Engineer: The target is an RNase H type-1 domain-containing protein from Dipteronia, a small genus of trees, and the sequence may be one domain of a longer protein. Enzymes of the RNase H family typically cut the RNA strand of RNA-DNA hybrids. The binder is a minibinder of 91 residues.
Target sequence: MKNVMLYAPDQYKTNCCSVFDRGKGRIGFGIIIRNSKGEIMASSAQFIEARFSIKMSQLLAIKRSILFGMDCGLAPNTVEINESVSVNWLSSGSHKDSEYGVILDEIDDLMHSGDRIVFCGIPKRANMPAIALAKEALKISEEAFWMEECPPFINDIVKADKPM
Starting binder sequence: MREELKEGFEKILEIAEDNKKRREGGQRPGKKHGGYDRAKRLAEELIRRGVTLEDLDEVFEEFAKEHPDAEVRMMLRLFLALLRVADRKAR

Modelled complex:
């Protein structure tokens, strides 16, 4: 069976974030994928109507970001999130017997399904485009994604965030 | 099932052409009007009707080969991704 090759091989870096609307009981997820040149390849604003812990929401953001990249033909090599504890758990394999064990197992399966994925905890100020997408997700009625373009509402944020 | 995928891609070509005409070189409309919503609903409908994606790659390549315009190709890739997302959600 043939698999379509949407993009030439590259190294993809994915940034993700979750935010809450505690009043409405919604969790927003922001996802942005860049190639090795720092160009935006895809991004998404997703949400669920649920009340989860902060940790569960961060793990869900990670899982959703990997799945989104795979669906777009942009499976990540690196996933960045402004949170270090989840990164440590995924790197060490710890906490599998906790209430987070199922989602940690799911992420572990995804991170080993192709090229190994490296997880990085980064400062909030370095994750502003993903945060903006997550906040947008709190306002929308259907999930959205953009391919091969920068969503217009984050253009200034993306320019300020681009690595030097 | 191949024929239904082809009909879907033909509708995507129509959407892409309509978007180009309405934009007149400006910024495309918001996602509700810019073809994303129409492409998403089409992809979801095809998956709901039981269209499988076994032939997706071959059908995509047939359309992409005949349509070198970058905006059209972007819409074709978008539709392919939307089909994959809809298929994953349905499982």
């Amino acid at each position: 069976m043939k698999n379509v090759m949407l993009y030439a091989p590259d190294q993809y870096k994915t940034n993700c974030c979750s935010v809450f609307d505690r009043g409405k009981g919604r969790i927003g997820f922001g996802i942005i994928i860049r190639n090795s040149k720092g160009e935006i390849m895809a991004s998404s604003a997703q949400f669920i109507e649920a009340r989860f812990s902060i940790k569960m929401s961060q793990l869900l953001a990670i899982k959703r970001s990997i799945l989104f990249g795979m669906d777009c033909g942009l499976a990540p090599n690196t996933v960045e999130i402004n949170e270090s504890v989840s990164v440590n758990w995924l790197s060490s394999g710890s906490h599998k017997d906790s209430e987070y064990g199922v989602i940690l197992d799911e992420i572990d399966d995804l991170m080993h399904s192709g090229d190994r994925i490296v997880f990085c905890g980064i400062p909030k100020r370095a994750n502003m485009p993903a945060i903006a997408l997550a906040k947008e997700a709190l306002k929308i009625s259907e999930e959205a994604f953009w391919m091969e373009e920068c969503p217009p509402f984050i253009n200034d944020i993306v320019k300020a965030d681009k690595p030097m | 099932m191949r024929e239904e995928l082809k009909e879907g891609f033909e509708k995507i070509l129509e959407i892409a052409e309509d978007n180009k005409k309405r934009r007149e070189g400006g910024q495309r409309p918001g996602k509700k009007h810019g073809g994303y919503d129409r492409a998403k609903r089409l992809a979801e409908e095809l998956i709901r009707r039981g269209v499988t994606l076994e032939d997706l790659d071959e059908v995509f390549e047939e359309f992409a080969k005949e349509h070198p315009d970058a905006e059209v190709r972007m819409m074709l890739r978008l539709f392919l991704a939307l089909l994959r997302v809809a298929d994953r959600k349905a499982r």
What does the site look like, and how does the starting binder sit on it?

Analyst: The target's site centers on a strand, Ala144 to Met147, with Phe145 and Trp146 offering large aromatic surfaces. A loop with Val4, Leu6 and Tyr7 adds more greasy surface, and a helix contributes Leu67, Met70, Asp71 and Cys72. Acids surround all this: Glu136, Glu142, Glu143, Glu148 and Glu149. In the starting pose, the binder's helix 4 does most of the work. Its Leu78 packs against target Phe145, Ala81 against Cys72, Met74 against Glu148 and Arg84 against Asp71, while Arg77 and Arg88 form salt bridges with Glu148 and Asp71. Tyr36, on helix 2, also covers Phe145. Every pose and every binding effect discussed here is the output of a structure prediction model; none has been tested in a laboratory.

Engineer: The first step is Tyr36Phe, on helix 2 where the binder meets Phe145. Is this variant a predicted improvement over the starting design?

Analyst: No, it's a predicted step backward, so the starting design remains the current lead. Tyr36 packs against target Phe145, but with Phe36 the model no longer settles on a dependable pose. The substitution removes only a hydroxyl, and the contacts don't show why that should matter so much here.

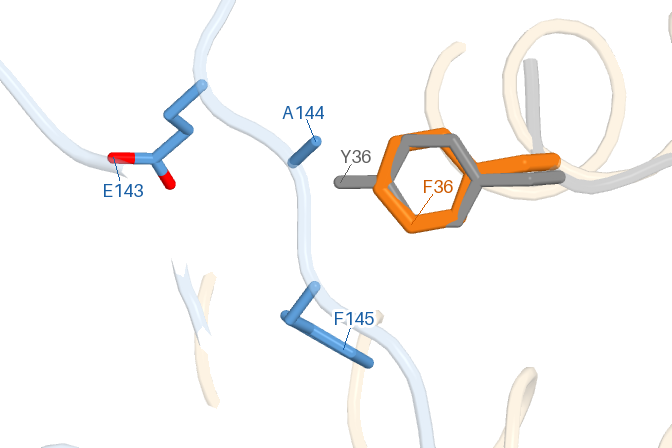
Tyr36Phe laid onto the earlier design's pose, with the old side chain in gray, the new one in orange and target residues Glu143, Ala144 and Phe145 in blue. Here and below, any dashes link polar atoms that lie close in one sampled model; the text goes by what most predictions agree on, which may be fewer bonds.

Engineer: Next is Met74Lys, on helix 4 beside Glu148. Is predicted binding worse or better with it?

Analyst: Better, by the prediction, and Lys74 is carried forward. Met74 and Lys74 both pack against target Glu148, but a lysine plausibly suits an acidic neighbor better than a neutral methionine does. The pose also shifts: binder Arg77 now reaches Leu6 and Val85 reaches Phe145, while Tyr36 loses its packing on Phe145. One awkward feature appears, with binder Glu44 close to target Glu142, like charge facing like.

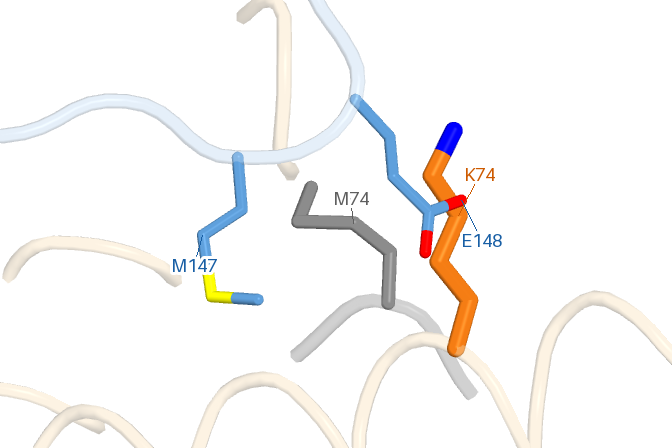
Met74Lys, with target residues Met147 and Glu148.

Engineer: Then Glu54Asp, in a binder loop. Does it improve predicted binding?

Analyst: No, it's predicted to be roughly neutral, and the current lead stands. Neither Glu54 nor Asp54 holds a steady contact with the target. Swapping one acid for a slightly shorter one, away from the interface, gives the model little to respond to.

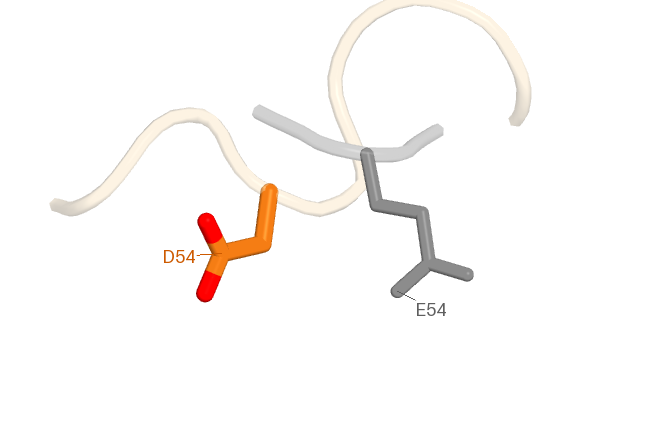
Glu54Asp, with no target residue close enough to be drawn.

Engineer: The next step combines three substitutions, Asp57Ala/Arg77Leu/Arg88Leu, the first on helix 3 and the others on helix 4. Does the binder attach better than before, as modelled?

Analyst: No, it is predicted to attach far less well, and the current lead is kept. Before the change, Arg77 pairs with target Glu148 and packs on Leu6 and Tyr7, Arg88 pairs with Asp71 and packs on Leu67, and Asp57 packs on Val4. Afterward, none of the three has a reliable placement. Leucine cannot form a salt bridge, so losing two positive charges beside target acids is a likely cause, though the trio isn't separated.

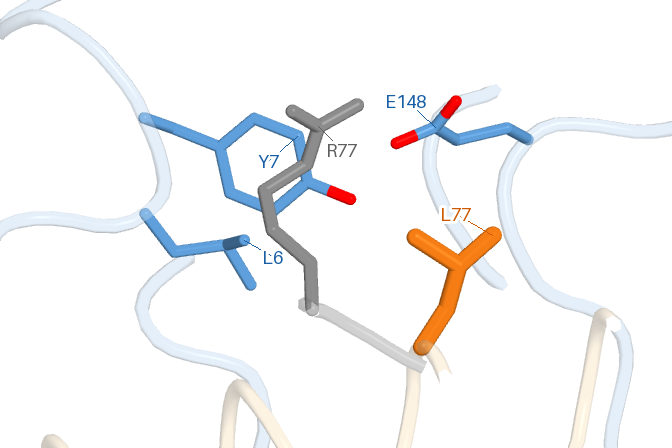
Arg77Leu, with target residues Leu6, Tyr7 and Glu148.

Engineer: Another triple: His33Val/Lys40Arg/Leu80Met, in a loop, helix 2 and helix 4. Is it a predicted improvement over the current lead?

Analyst: No, it's predicted to be on par, so nothing is carried forward. His33 only grazes target Glu148 and Glu149, and Val33 loses even that. Lys40 brushes Glu143, whereas Arg40 forms a salt bridge with Glu142. Leu80 and Met80 both pack on Leu6. Two of the swaps keep the character of the side chain, positive for positive and greasy for greasy, which may be why so little changes overall.

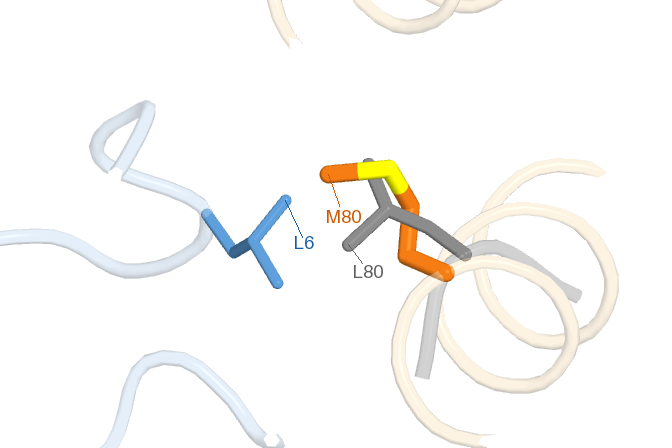
Leu80Met, with target residue Leu6.

Engineer: Now Val85Gln, on helix 4 near Phe145. Is predicted binding worse or better?

Analyst: Better, and by a large margin in the prediction, so Gln85 joins the lead. On its own contacts this is surprising: Val85 packs on target Phe145, while Gln85 lightly touches Asp71 and Phe145. The polar side chain may sit more easily beside Asp71. The larger difference is a shifted pose, in which binder Arg73 pairs with Glu148, Lys74 pairs with Glu149, and Arg77's side chain hydrogen-bonds to the backbone of Cys72. The clash of charge between Glu44 and Glu142 disappears, at the cost of Asp57 and Phe60 leaving Val4.

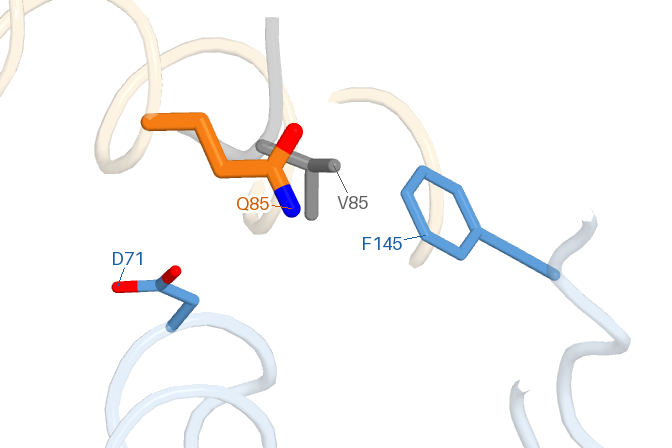
Val85Gln, with target residues Asp71 and Phe145.

Engineer: The next step is Lys6Arg/Tyr36Phe, so position 36 returns, now with a helix 1 substitution. Does the pair improve predicted binding?

Analyst: Yes, it is predicted to, and both substitutions are carried forward. Phe36 now packs on target Ala144 as well as Phe145, a reasonable fit for a purely greasy ring. Residue 6 has no steady contact before or after. The pose moves again: binder Lys31 pairs with Glu136 and its backbone hydrogen-bonds to Trp146, and Lys32 packs on Ala144, while Arg73 loses Glu148 and Arg77 loses the Cys72 backbone. Since Tyr36Phe alone is predicted to do worse in the starting design, its value seems to depend on the surrounding pose, or on Arg6.

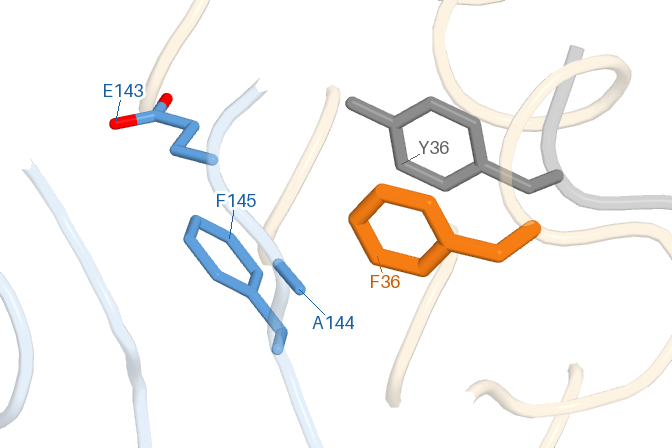
Tyr36Phe, with target residues Glu143, Ala144 and Phe145.

Engineer: Next comes Asp18Glu/Gly30Asp, on helix 1 and in the loop just before Lys31. Does the modelled binder attach better than before?

Analyst: No, it's expected to attach less well, and the current lead is unchanged. Residue 18 has no steady contact either way, and Gly30's slight touch on target Pro152 goes. Lys31 loses both its salt bridge with Glu136 and its backbone hydrogen bond to Trp146, and Lys32 leaves Ala144. A new negative charge in a loop facing an acidic target is a plausible culprit, though the two substitutions aren't tested apart.

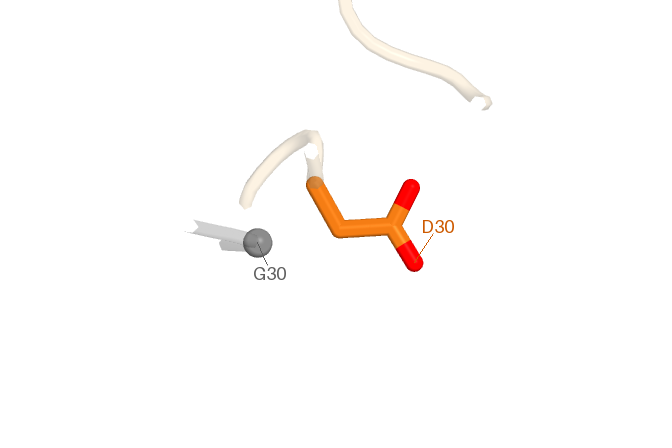
Gly30Asp, with the old binder laid onto the new pose and no target residue close enough to be drawn.

Engineer: Then Phe60Tyr, on helix 3 against Leu6. Is this variant a predicted improvement over the current lead?

Analyst: No, it's a predicted step backward, so Phe60 stays. Tyr60 actually touches more, packing on target Val4 as well as Leu6. Even so, the Lys31 contacts with Glu136 and Trp146 vanish, as does Lys32's packing on Ala144. The added hydroxyl may be poorly suited to such a greasy patch.

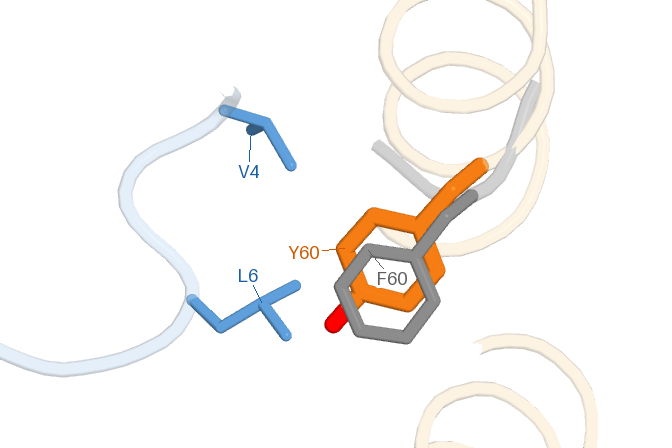
Phe60Tyr, with target residues Val4 and Leu6.

Engineer: Now Arg2Lys/Ala64Val, on helices 1 and 3. Is predicted binding worse or better with the pair?

Analyst: Worse, according to the model, and neither is kept. None of these side chains, old or new, has a steady contact with the target. Elsewhere, binder Ala81 gains packing on Phe145 while Gln85 loses it, and Asp57 gains Val4. Those changes don't explain the result.

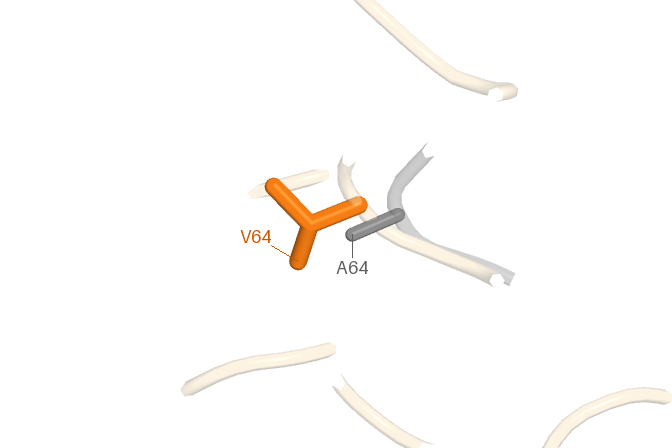
Ala64Val, with no target residue close enough to be drawn.

Engineer: Next is Glu54Ala/Leu82Met, pairing the loop position from earlier with one on helix 4. Does it improve predicted binding?

Analyst: No, it makes predicted binding far worse, and the current lead holds. Leu82 packs on target Phe145; Met82 has no steady contact. Residue 54 touches nothing in either form. The lost packing on Phe145 is the likelier cause, but the pair isn't separated. New links from Arg73 to Glu148 and from Arg77 to the Cys72 backbone don't make up for it, and His33 loses its contacts with Glu149.

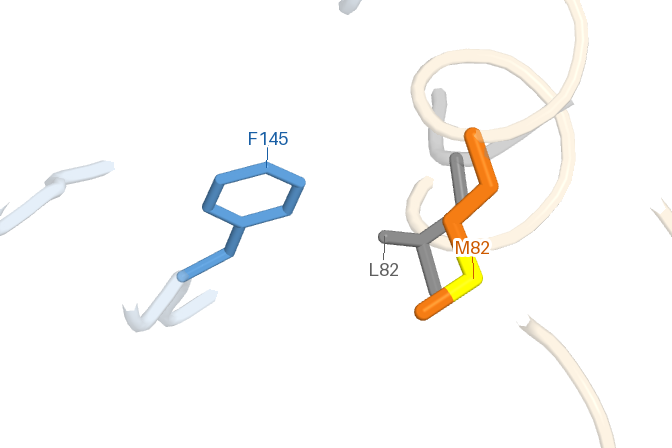
Leu82Met, with target residue Phe145.

Engineer: Then Val72Ala/Leu76Gly, both on helix 4. Does the binder attach better than before in the prediction?

Analyst: No, about as before, by the same modelling, so the current lead stays. Neither position has a steady target contact, which fits a small effect. Other contacts trade places: Arg73 regains Glu148 and Lys74 packs on Met147, while Lys32 and Phe36 leave Ala144 and Arg88 leaves Leu67.

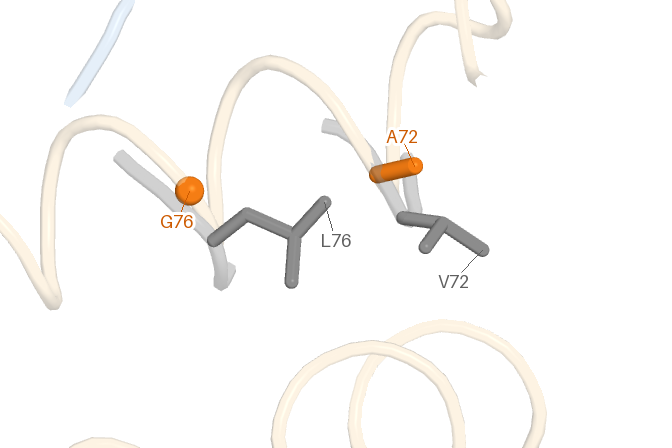
Val72Ala/Leu76Gly, with no target residue close enough to be drawn.

Engineer: The next triple is Lys31Met/Asp57Trp/Glu61Asn, one in the loop and two on helix 3. Is it a predicted improvement over the current lead?

Analyst: No, it's a predicted step backward, and all three are dropped. Met31 packs on target Glu136, Trp146 and Phe153 and keeps the backbone hydrogen bond to Trp146, but the salt bridge with Glu136 is gone. Trp57 finds no steady contact, and Asn61 touches less than Glu61. A neutral methionine cannot replace lysine's charge, which may account for part of the loss.

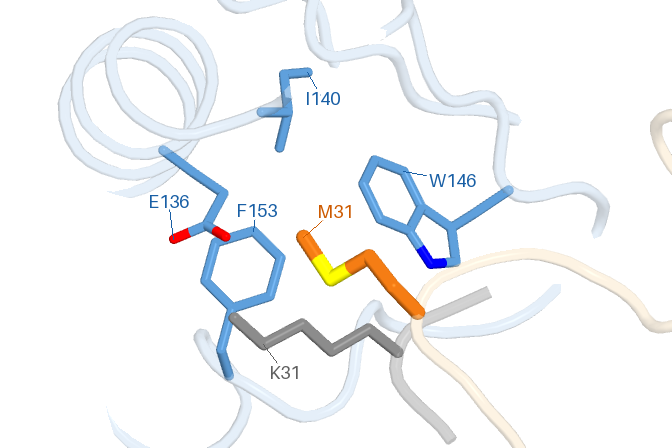
Lys31Met, with target residues Glu136, Ile140, Trp146 and Phe153.

Engineer: Now Lys40Arg/Asp57Asn, on helices 2 and 3. Is predicted binding worse or better?

Analyst: Neither; it's predicted to be unchanged, and the current lead stays. Lys40 pairs with target Glu143, and Arg40 pairs with Glu142 instead. Asn57 only grazes Val4. One positive side chain replacing another among neighboring acids plausibly leaves the balance intact.

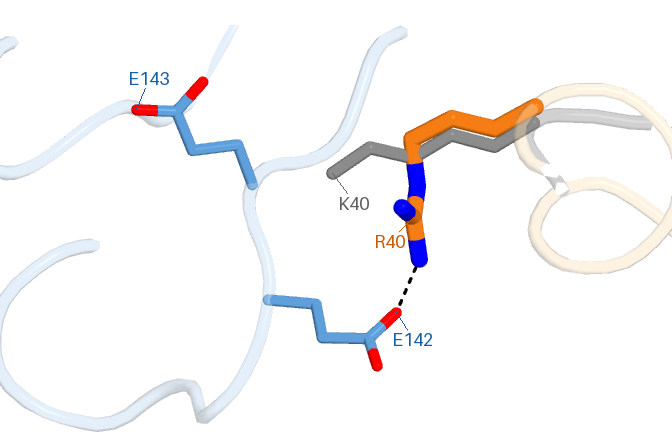
Lys40Arg, with target residues Glu142 and Glu143.

Engineer: Next, His33Gln/Glu61Arg/Leu76Gly, in the loop, helix 3 and helix 4. Does this set improve predicted binding?

Analyst: Yes, it's predicted to, and all three are carried forward. Gln33 keeps the hydrogen bonds His33 makes to target Glu149 and the Met147 backbone, and its packing now takes in Met147 along with Trp146 and Glu149. Arg61 packs on Val4, where Glu61 made only light touches nearby. Position 76 has no steady contact. Trading an acid for a base near an acidic target is a sensible contributor, but the three aren't isolated.

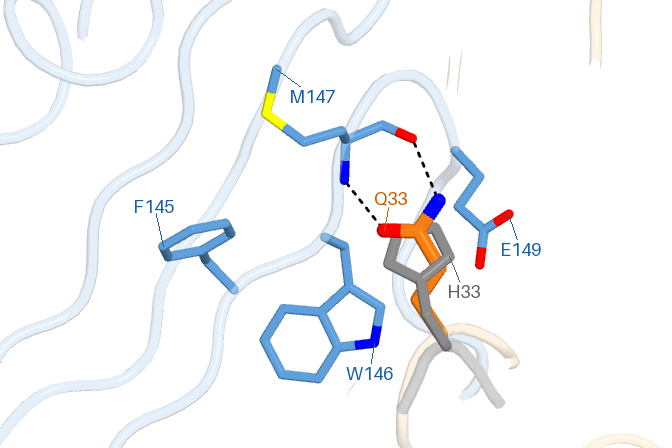
His33Gln, with target residues Phe145, Trp146, Met147 and Glu149.

Engineer: Is there another step after that, or is this the overall best?

Analyst: That was the last, so this is the overall best, predicted to bind far better than the starting design. It carries Lys6Arg, His33Gln, Tyr36Phe, Glu61Arg, Met74Lys, Leu76Gly and Val85Gln.
Final binder sequence: MREELREGFEKILEIAEDNKKRREGGQRPGKKQGGFDRAKRLAEELIRRGVTLEDLDEVFREFAKEHPDAEVRKMGRLFLALLRQADRKAR

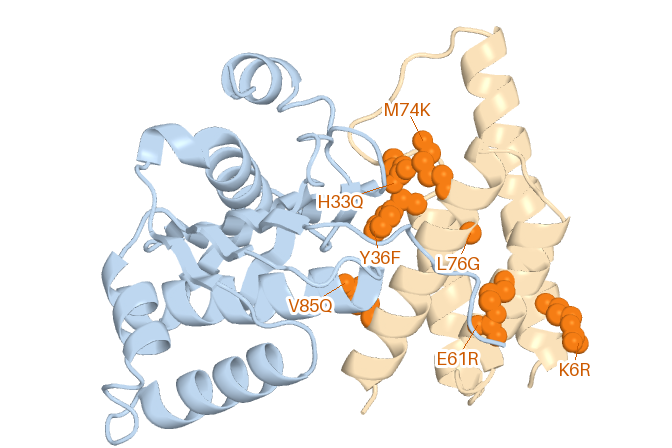
The whole final complex, with the target in pale blue, the binder in pale orange and the side chains that differ from the start as orange spheres.

Engineer: So what does this target want from a binder?

Analyst: The predictions favor a greasy core ringed by positive charge. For the core, binder Leu78, Leu82, Ala81 and Phe36 cover Phe145, while Phe60 and Leu80 cover Leu6. Phe60 is preferred over tyrosine; Leu80 seems to tolerate methionine; Leu82 probably doesn't, though that test included a second substitution. Phe36 pays off only in the later context.

Around the core, the predictions favor bases facing acids: Lys31 with Glu136, Lys74 with Glu149, Arg77 with Glu148, Arg88 with Asp71, and a lysine or arginine at 40 near Glu142 and Glu143. Losing Arg77 and Arg88 together is costly, and Lys74 beats methionine on its own. Gln85 clearly outperforms valine, so greasier isn't always better, even near Phe145. Gln33 and Arg61 look useful, but only as part of a set.

What to avoid, with some doubt, is new negative charge near the loop around Lys31, and neutral side chains where a base meets an acid. Asp37 still sits close to target Glu142 in the final model, an untested weak spot. Positions without contact aren't automatically free either, as Arg2Lys/Ala64Val shows.